Engineering an antibody Fv against an anti-sigma factor antagonist

The target is an anti-sigma factor antagonist, or possibly one domain of it: MSVNTQVSADGQKLTISIKGRFDFAKHQAFRDSFGQVDNQRLNAIVVDLKEVTYLDSSALGMLLLLRDHAGGDDSDVRLVNSSSDVRKILAISNFDKLFDIS

The starting antibody Fv is: VH: QVQLVQSGAEVKKPGASVKVSCKASGYTFTSHNINWVRQAPGQGLEWMGWIRPSNGGTDYAQKVQGRVTMTADTSTSTAYMDLRSLRSDDTAVYYCARIYVDKRRLDEGVWGQGTTVTVSS VL: DIVMTQTPLSLSVTPGQPASISCKSSQSLNSYDKRVSLYWYLQKPGQPPQLLIYEVSNRYSGVPDRFSGSGSGTDFTLKISRVEAEDVGIYYCMQLEFAPGTFGQGTKVEIK

Numbering is sequential along each chain. All structures and binding effects here are computed, and none has been tested by experiment.

The site centers on the target loop from Ala9 to Gln12, held by heavy-chain Asn33, Trp50, Arg52 and Tyr100 and light-chain Leu96. On one side, CDR-L1 meets target Lys13, Thr15, Val46, Asp48 and Arg78, all in strands. On another, CDR-H3 reaches target Arg41, Asn43 and Asp76. Each mutant is made from and compared with the reference, the best design so far.

1. The first mutant has alanine in place of heavy-chain His32, which grazes target Gln12 and Asn43, and asparagine in place of light-chain Leu96, which lies against target Ala9 and Asp10. It is predicted to bind better and becomes the reference. The asparagine keeps a backbone hydrogen bond to target Ala9 and adds bonds to the backbone and side chain of Asp10. An amide probably suits this acidic spot better than a hydrocarbon, although neither swap is tested alone.

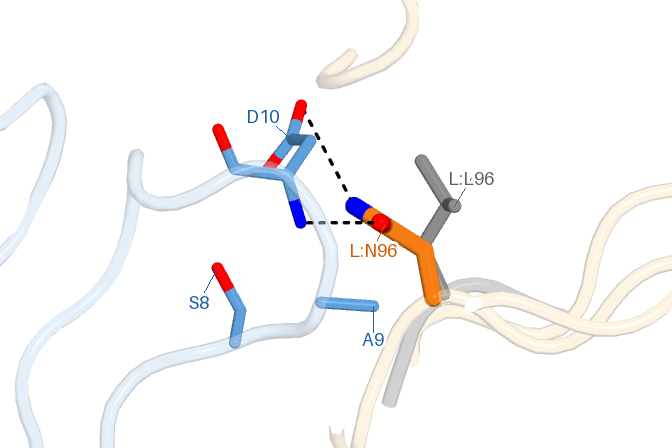
Asparagine (orange) in place of light-chain Leu96 (gray), beside target Ser8, Ala9 and Asp10 (blue). Each close-up shows one of several predicted models, with close polar atoms joined by dashes; the text follows the consensus of the predictions, so the two can differ.

2. The light chain takes tyrosine in place of Asp33, valine in place of Glu97 and lysine in place of Gly101. Both acids pair with target Lys13, the aspartate also with Arg78, while the glycine grazes target Ala9. Predicted affinity decreases sharply, and the reference stands. No reliable complex is modeled, but losing two acids beside a basic patch is a plausible cause.

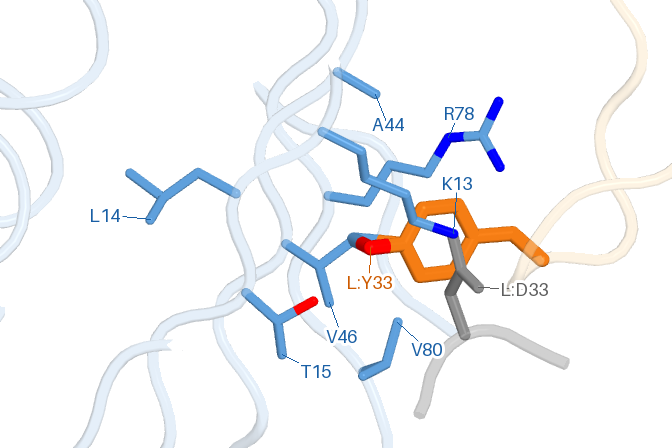
Tyrosine in place of light-chain Asp33, near target Lys13, Val46 and Arg78.

3. The light chain receives isoleucine in place of Val36, which has no lasting contact, and leucine in place of Asn96, which bonds to target Ala9 and Asp10. The pair is predicted to destabilize the complex greatly and is dropped. The isoleucine stays uninvolved, so the leucine's failure to hydrogen-bond with target Asp10 is the likelier cause.

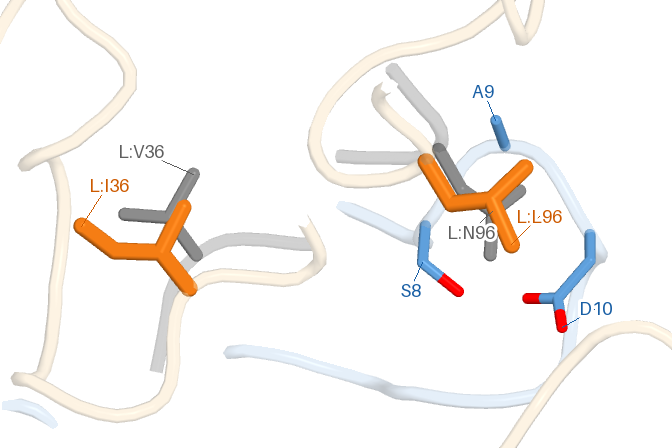
Light-chain leucine in place of Asn96 and isoleucine in place of Val36, with target Ser8, Ala9 and Asp10.

4. This mutant has histidine in place of heavy-chain Ala32, which grazes target Gln12, and asparagine in place of heavy-chain Tyr100, which contacts target Asp10, Gln12, Lys13 and Asn43. It also has proline in place of light-chain Tyr32, which meets target Thr15, Asp48 and Asn81. Predicted affinity increases, and all three swaps enter the reference. The asparagine and proline retain most of the old contacts, and heavy-chain Asp107 gains a bond to target Asn43. The contacts hardly explain the gain, though proline may steady CDR-L1.

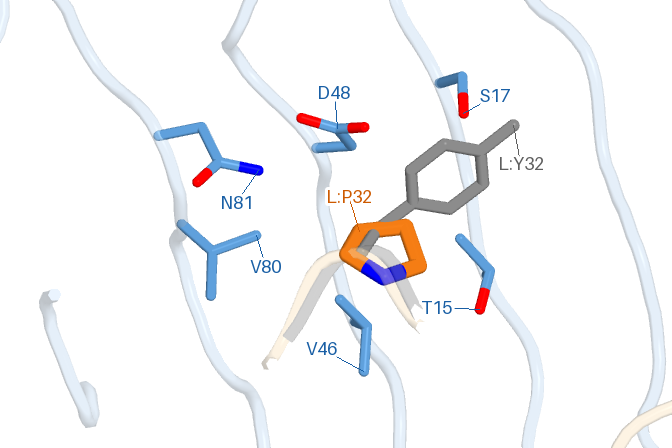
Proline in place of light-chain Tyr32, near target Thr15, Asp48 and Asn81.

5. The heavy chain takes isoleucine in place of Arg52, which contacts target Gly11 and Gln40, and lysine in place of Arg105, which contacts target Asn43 and Asp74. The mutant is predicted to bind worse and is set aside. The isoleucine rests against target Arg41, while the lysine makes only glancing contact. Losing the arginines' hydrogen bonds to the target backbone at Gly11 and Asp74 may contribute.

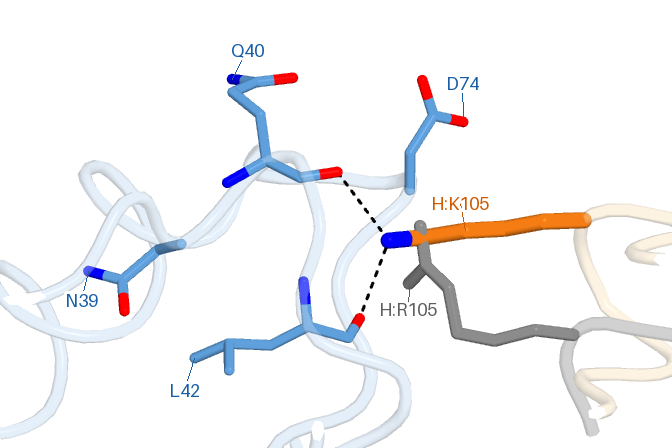
Lysine in place of heavy-chain Arg105, old binder overlaid, near target Leu42 and Asp74.

6. The heavy-chain swaps are serine in place of Asn33, glutamate in place of Asp102 and glutamine in place of Asp107. The old residues engage target Asp10 and Gln12, Arg78, and Asn43, respectively. The combination is predicted to be very damaging and is discarded. The glutamate keeps the salt bridge, but the serine holds target Gln12 less fully and the glutamine loses Asn43, suggesting a weakened hydrogen-bond network.

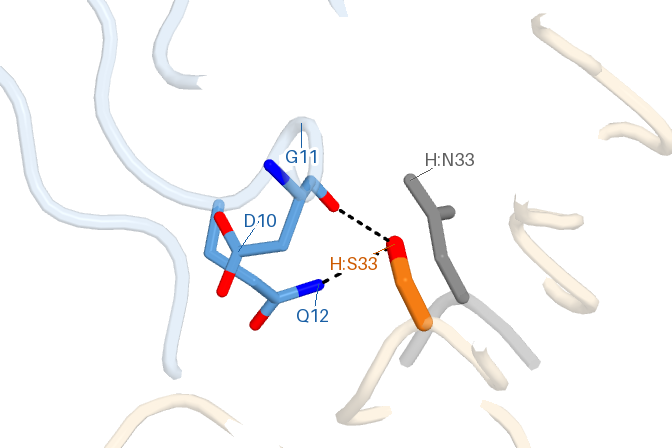
Serine in place of heavy-chain Asn33, beside target Asp10, Gly11 and Gln12.

7. Histidine goes in place of heavy-chain Trp50, which bonds to target Ala9 and covers Asp10 and Gly11, and leucine in place of light-chain Pro32, which rests on target Thr15 and Asp48. The mutant is predicted to bind far worse, and neither swap is kept. Its placement is uncertain, though the smaller histidine ring may cover the central loop poorly.

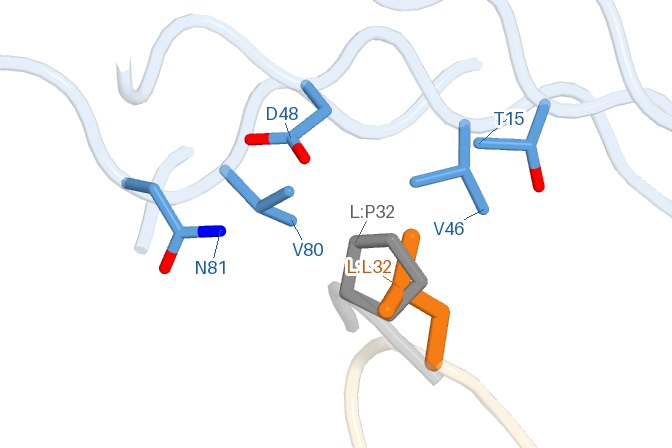
Leucine in place of light-chain Pro32, near target Thr15, Asp48 and Asn81.

8. Glutamine goes in place of heavy-chain Arg105, which contacts target Asn43 and Asp74, and valine in place of light-chain Phe98, which leans on target Gln6. The pair is predicted to be tolerated, with binding about unchanged, and the reference stays. Neither new residue makes a firm contact, so both old ones seem dispensable here. That points tentatively to heavy-chain Arg52 as the costlier loss in mutant 5.

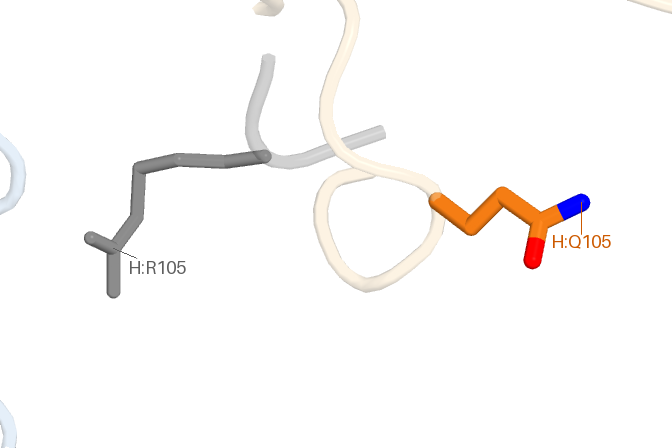
Glutamine in place of heavy-chain Arg105, old binder overlaid, with no target residue near enough to draw.

9. The light chain takes tyrosine in place of Pro32, tyrosine in place of Arg35 and arginine in place of Ala99. The old residues touch target Thr15 and Asp48, Lys13 and Arg78, and, faintly, Ala9. Predicted affinity decreases steeply, and the swaps are dropped. Light-chain Tyr35 bonds to target Asp100, but light-chain Tyr32 shifts to target Val80 and Asn81, and CDR-H3 loses contacts with target Asn43. The added bulk may displace the antibody.

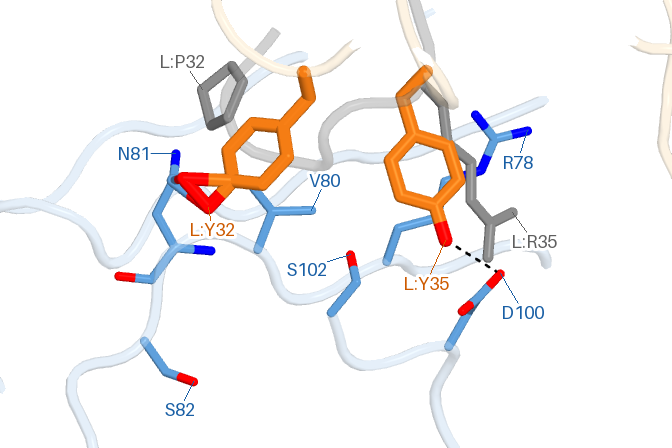
Tyrosines in place of light-chain Pro32 and Arg35, old binder overlaid, near target Arg78, Val80 and Asn81.

10. Aspartate goes in place of heavy-chain Asn100, which contacts target Asp10, Gln12 and Asn43, and glycine in place of light-chain Pro32, over target Thr15 and Asp48. The pair is predicted to destabilize the complex severely and is discarded. The aspartate bonds to target Asn43 but sits near the negative charge of Asp10, while the glycine loses the proline's packing. Both repulsion and a looser loop could contribute.

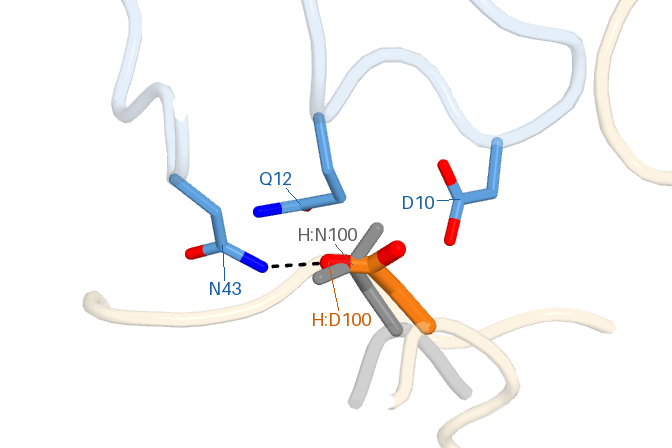
Aspartate in place of heavy-chain Asn100, beside target Asp10, Gln12 and Asn43.

11. The heavy chain takes glycine in place of Ser54, which bonds to target Asn39, and histidine in place of Asn100, against target Gln12 and Asn43. Tyrosine also goes in place of light-chain Pro32, over target Thr15 and Asp48. The mutant is predicted to bind much worse, so the reference holds. The histidine preserves its predecessor's contacts, but the glycine loses the bond and the tyrosine trades target Asp48 for Gln6. Other CDR-H3 contacts with target Asn43 vanish, as in mutant 9, perhaps reflecting a shifted fit.

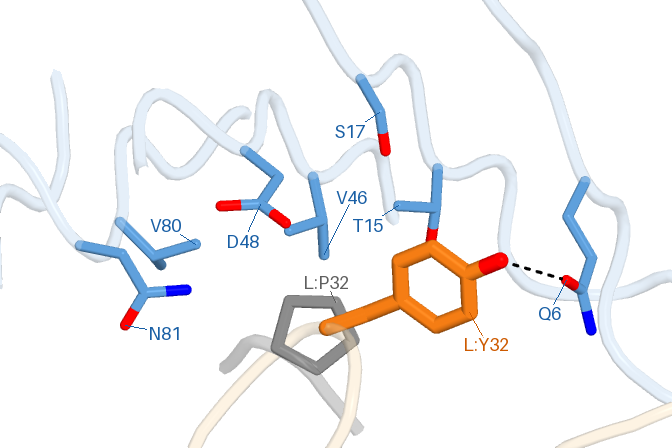
Tyrosine in place of light-chain Pro32, near target Gln6, Thr15 and Asp48.

12. The heavy chain receives serine in place of Trp50, which covers target Asp10 and Gly11, and glutamate in place of Asp102, which pairs with target Arg78. The swaps are predicted to be highly damaging and are dropped. No dependable structure emerges. Both mutants lacking the tryptophan share this result, suggesting that its broad ring anchors the loop.

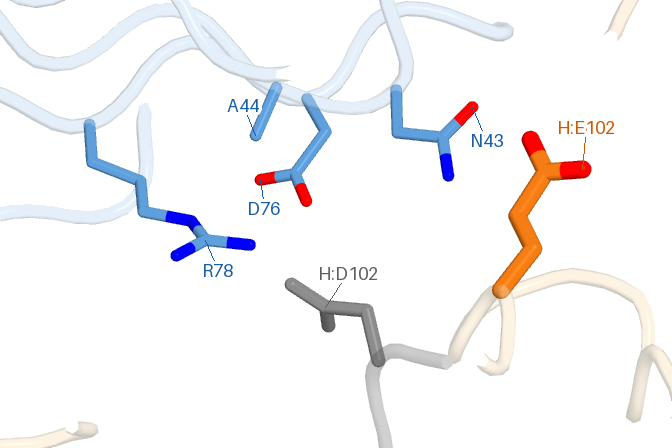
Glutamate in place of heavy-chain Asp102, overlaid on the earlier complex, near target Asp76 and Arg78.

13. The heavy chain takes aspartate in place of Ser31, which grazes target Gln12 and Arg41, and asparagine in place of Asp102, which pairs with target Arg78 but lies near Asp76. The swaps are predicted to stabilize the complex, and both enter the reference. The aspartate forms a salt bridge with target Arg41. The asparagine gives up the old bridge but hydrogen-bonds to target Asp76 and the Asn43 backbone. New attraction and relieved repulsion may both help.

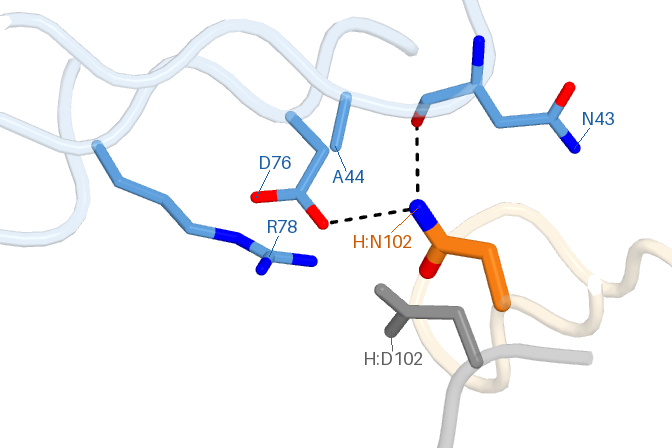
Asparagine in place of heavy-chain Asp102, near target Asn43, Asp76 and Arg78.

14. This mutant has lysine in place of heavy-chain Asn100 and phenylalanine in place of light-chain Asn96, both partners of target Asp10. It also has glutamine in place of heavy-chain Arg105, which now bonds to the target backbone at Leu42, Ala70 and Asp74. Predicted affinity decreases greatly, and nothing is kept. The model is too uncertain to assign contacts, but phenylalanine cannot supply an amide's hydrogen bonds.

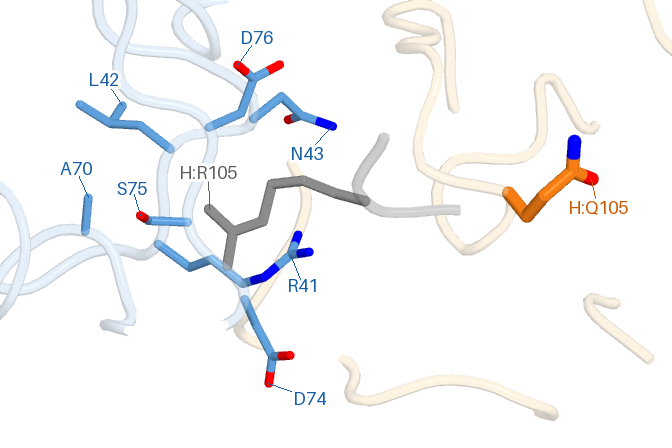
Glutamine in place of heavy-chain Arg105, overlaid on the earlier complex, near target Leu42, Ala70 and Asp74.

15. Serine goes in place of heavy-chain Asp31, the partner of target Arg41, and proline in place of light-chain Asn96, which bonds to target Ala9 and Asp10. The mutant is predicted to bind far worse and is set aside. The proline keeps backbone contacts, but the bond to the target Asp10 side chain and the Arg41 salt bridge both disappear, which probably explains the decline.

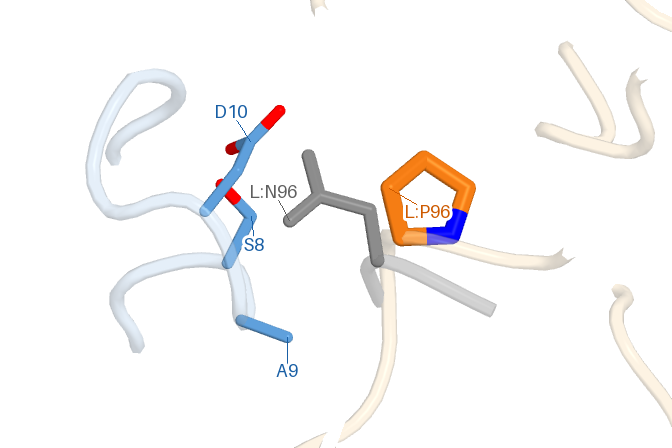
Proline in place of light-chain Asn96, beside target Ser8, Ala9 and Asp10.

16. The light chain takes aspartate in place of Ser31, which bonds to target Lys13, and asparagine in place of Asp33, which bridges target Lys13 and Arg78. The pair is predicted to be strongly damaging and is discarded. The new aspartate only grazes target Asn81, and the asparagine bonds to it. The negative charge apparently needs its original position, within reach of both basic residues.

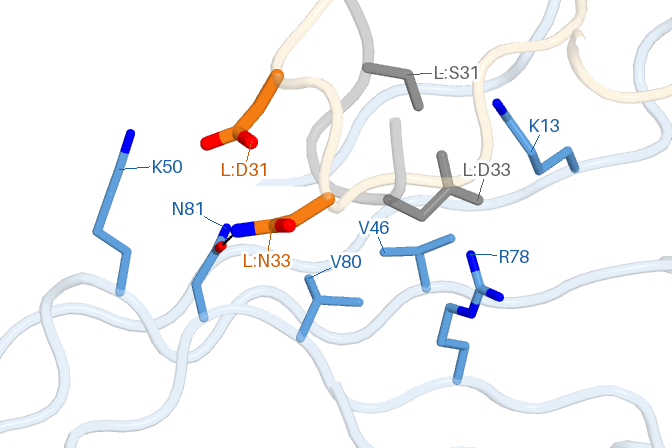
Light-chain asparagine in place of Asp33 and aspartate in place of Ser31, near target Lys13, Arg78 and Asn81.

17. The heavy chain takes arginine in place of Asn33, which bonds to target Asp10 and Gln12, and tyrosine in place of Asn102, which bonds to target Asn43 and Asp76. Predicted affinity decreases, and the reference stands. The arginine pairs with target Asp38 but loses Gln12, and the tyrosine bonds to target Asp10. Heavy-chain Trp50 and Arg52 lose their hold on target Gly11, so the larger residues probably disturb the central grip.

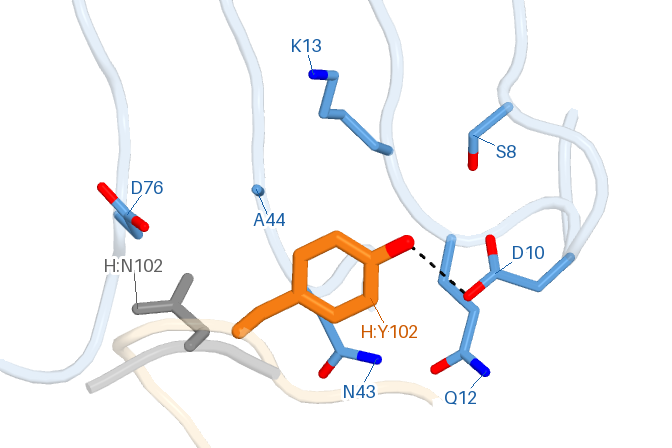
Tyrosine in place of heavy-chain Asn102, near target Asp10, Gln12 and Asn43.

The best design is mutant 13, which has a confidently modeled interface and is predicted to bind far better than the start. It carries heavy-chain Asp31, Asn100 and Asn102 and light-chain Pro32 and Asn96: VH: QVQLVQSGAEVKKPGASVKVSCKASGYTFTDHNINWVRQAPGQGLEWMGWIRPSNGGTDYAQKVQGRVTMTADTSTSTAYMDLRSLRSDDTAVYYCARINVNKRRLDEGVWGQGTTVTVSS VL: DIVMTQTPLSLSVTPGQPASISCKSSQSLNSPDKRVSLYWYLQKPGQPPQLLIYEVSNRYSGVPDRFSGSGSGTDFTLKISRVEAEDVGIYYCMQNEFAPGTFGQGTKVEIK

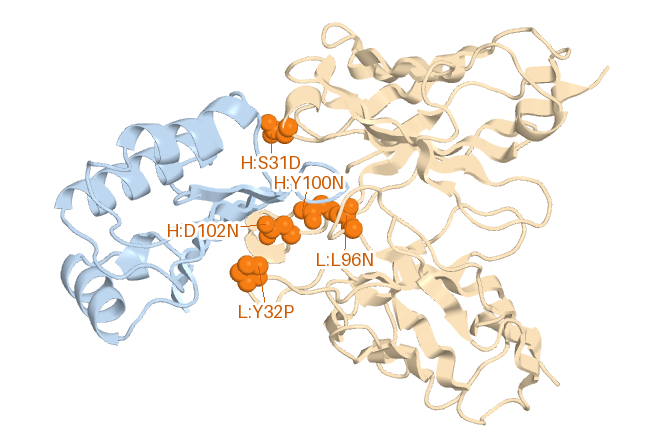
The final complex, with the target pale blue, the antibody pale orange and side chains that differ from the start as orange spheres.

The predictions favor a close, largely polar grip on the target loop from Ala9 to Gln12. This means neutral amides at heavy-chain 33 and 100 and light-chain 96, supported by heavy-chain Trp50 and Arg52. Around that core, they favor acids at light-chain 33, facing target Lys13 and Arg78, and at heavy-chain 31, facing target Arg41. They also favor an amide at heavy-chain 102 beside target Asp76, heavy-chain Asp107 bonded to target Asn43, and a compact proline at light-chain 32.

The predictions argue against acids beside target Asp10 or Asp76, nonpolar residues at light-chain 96, smaller residues at heavy-chain 50, and bulk that gains contacts at the expense of existing ones. Because every mutant combines swaps, each preference remains an inference.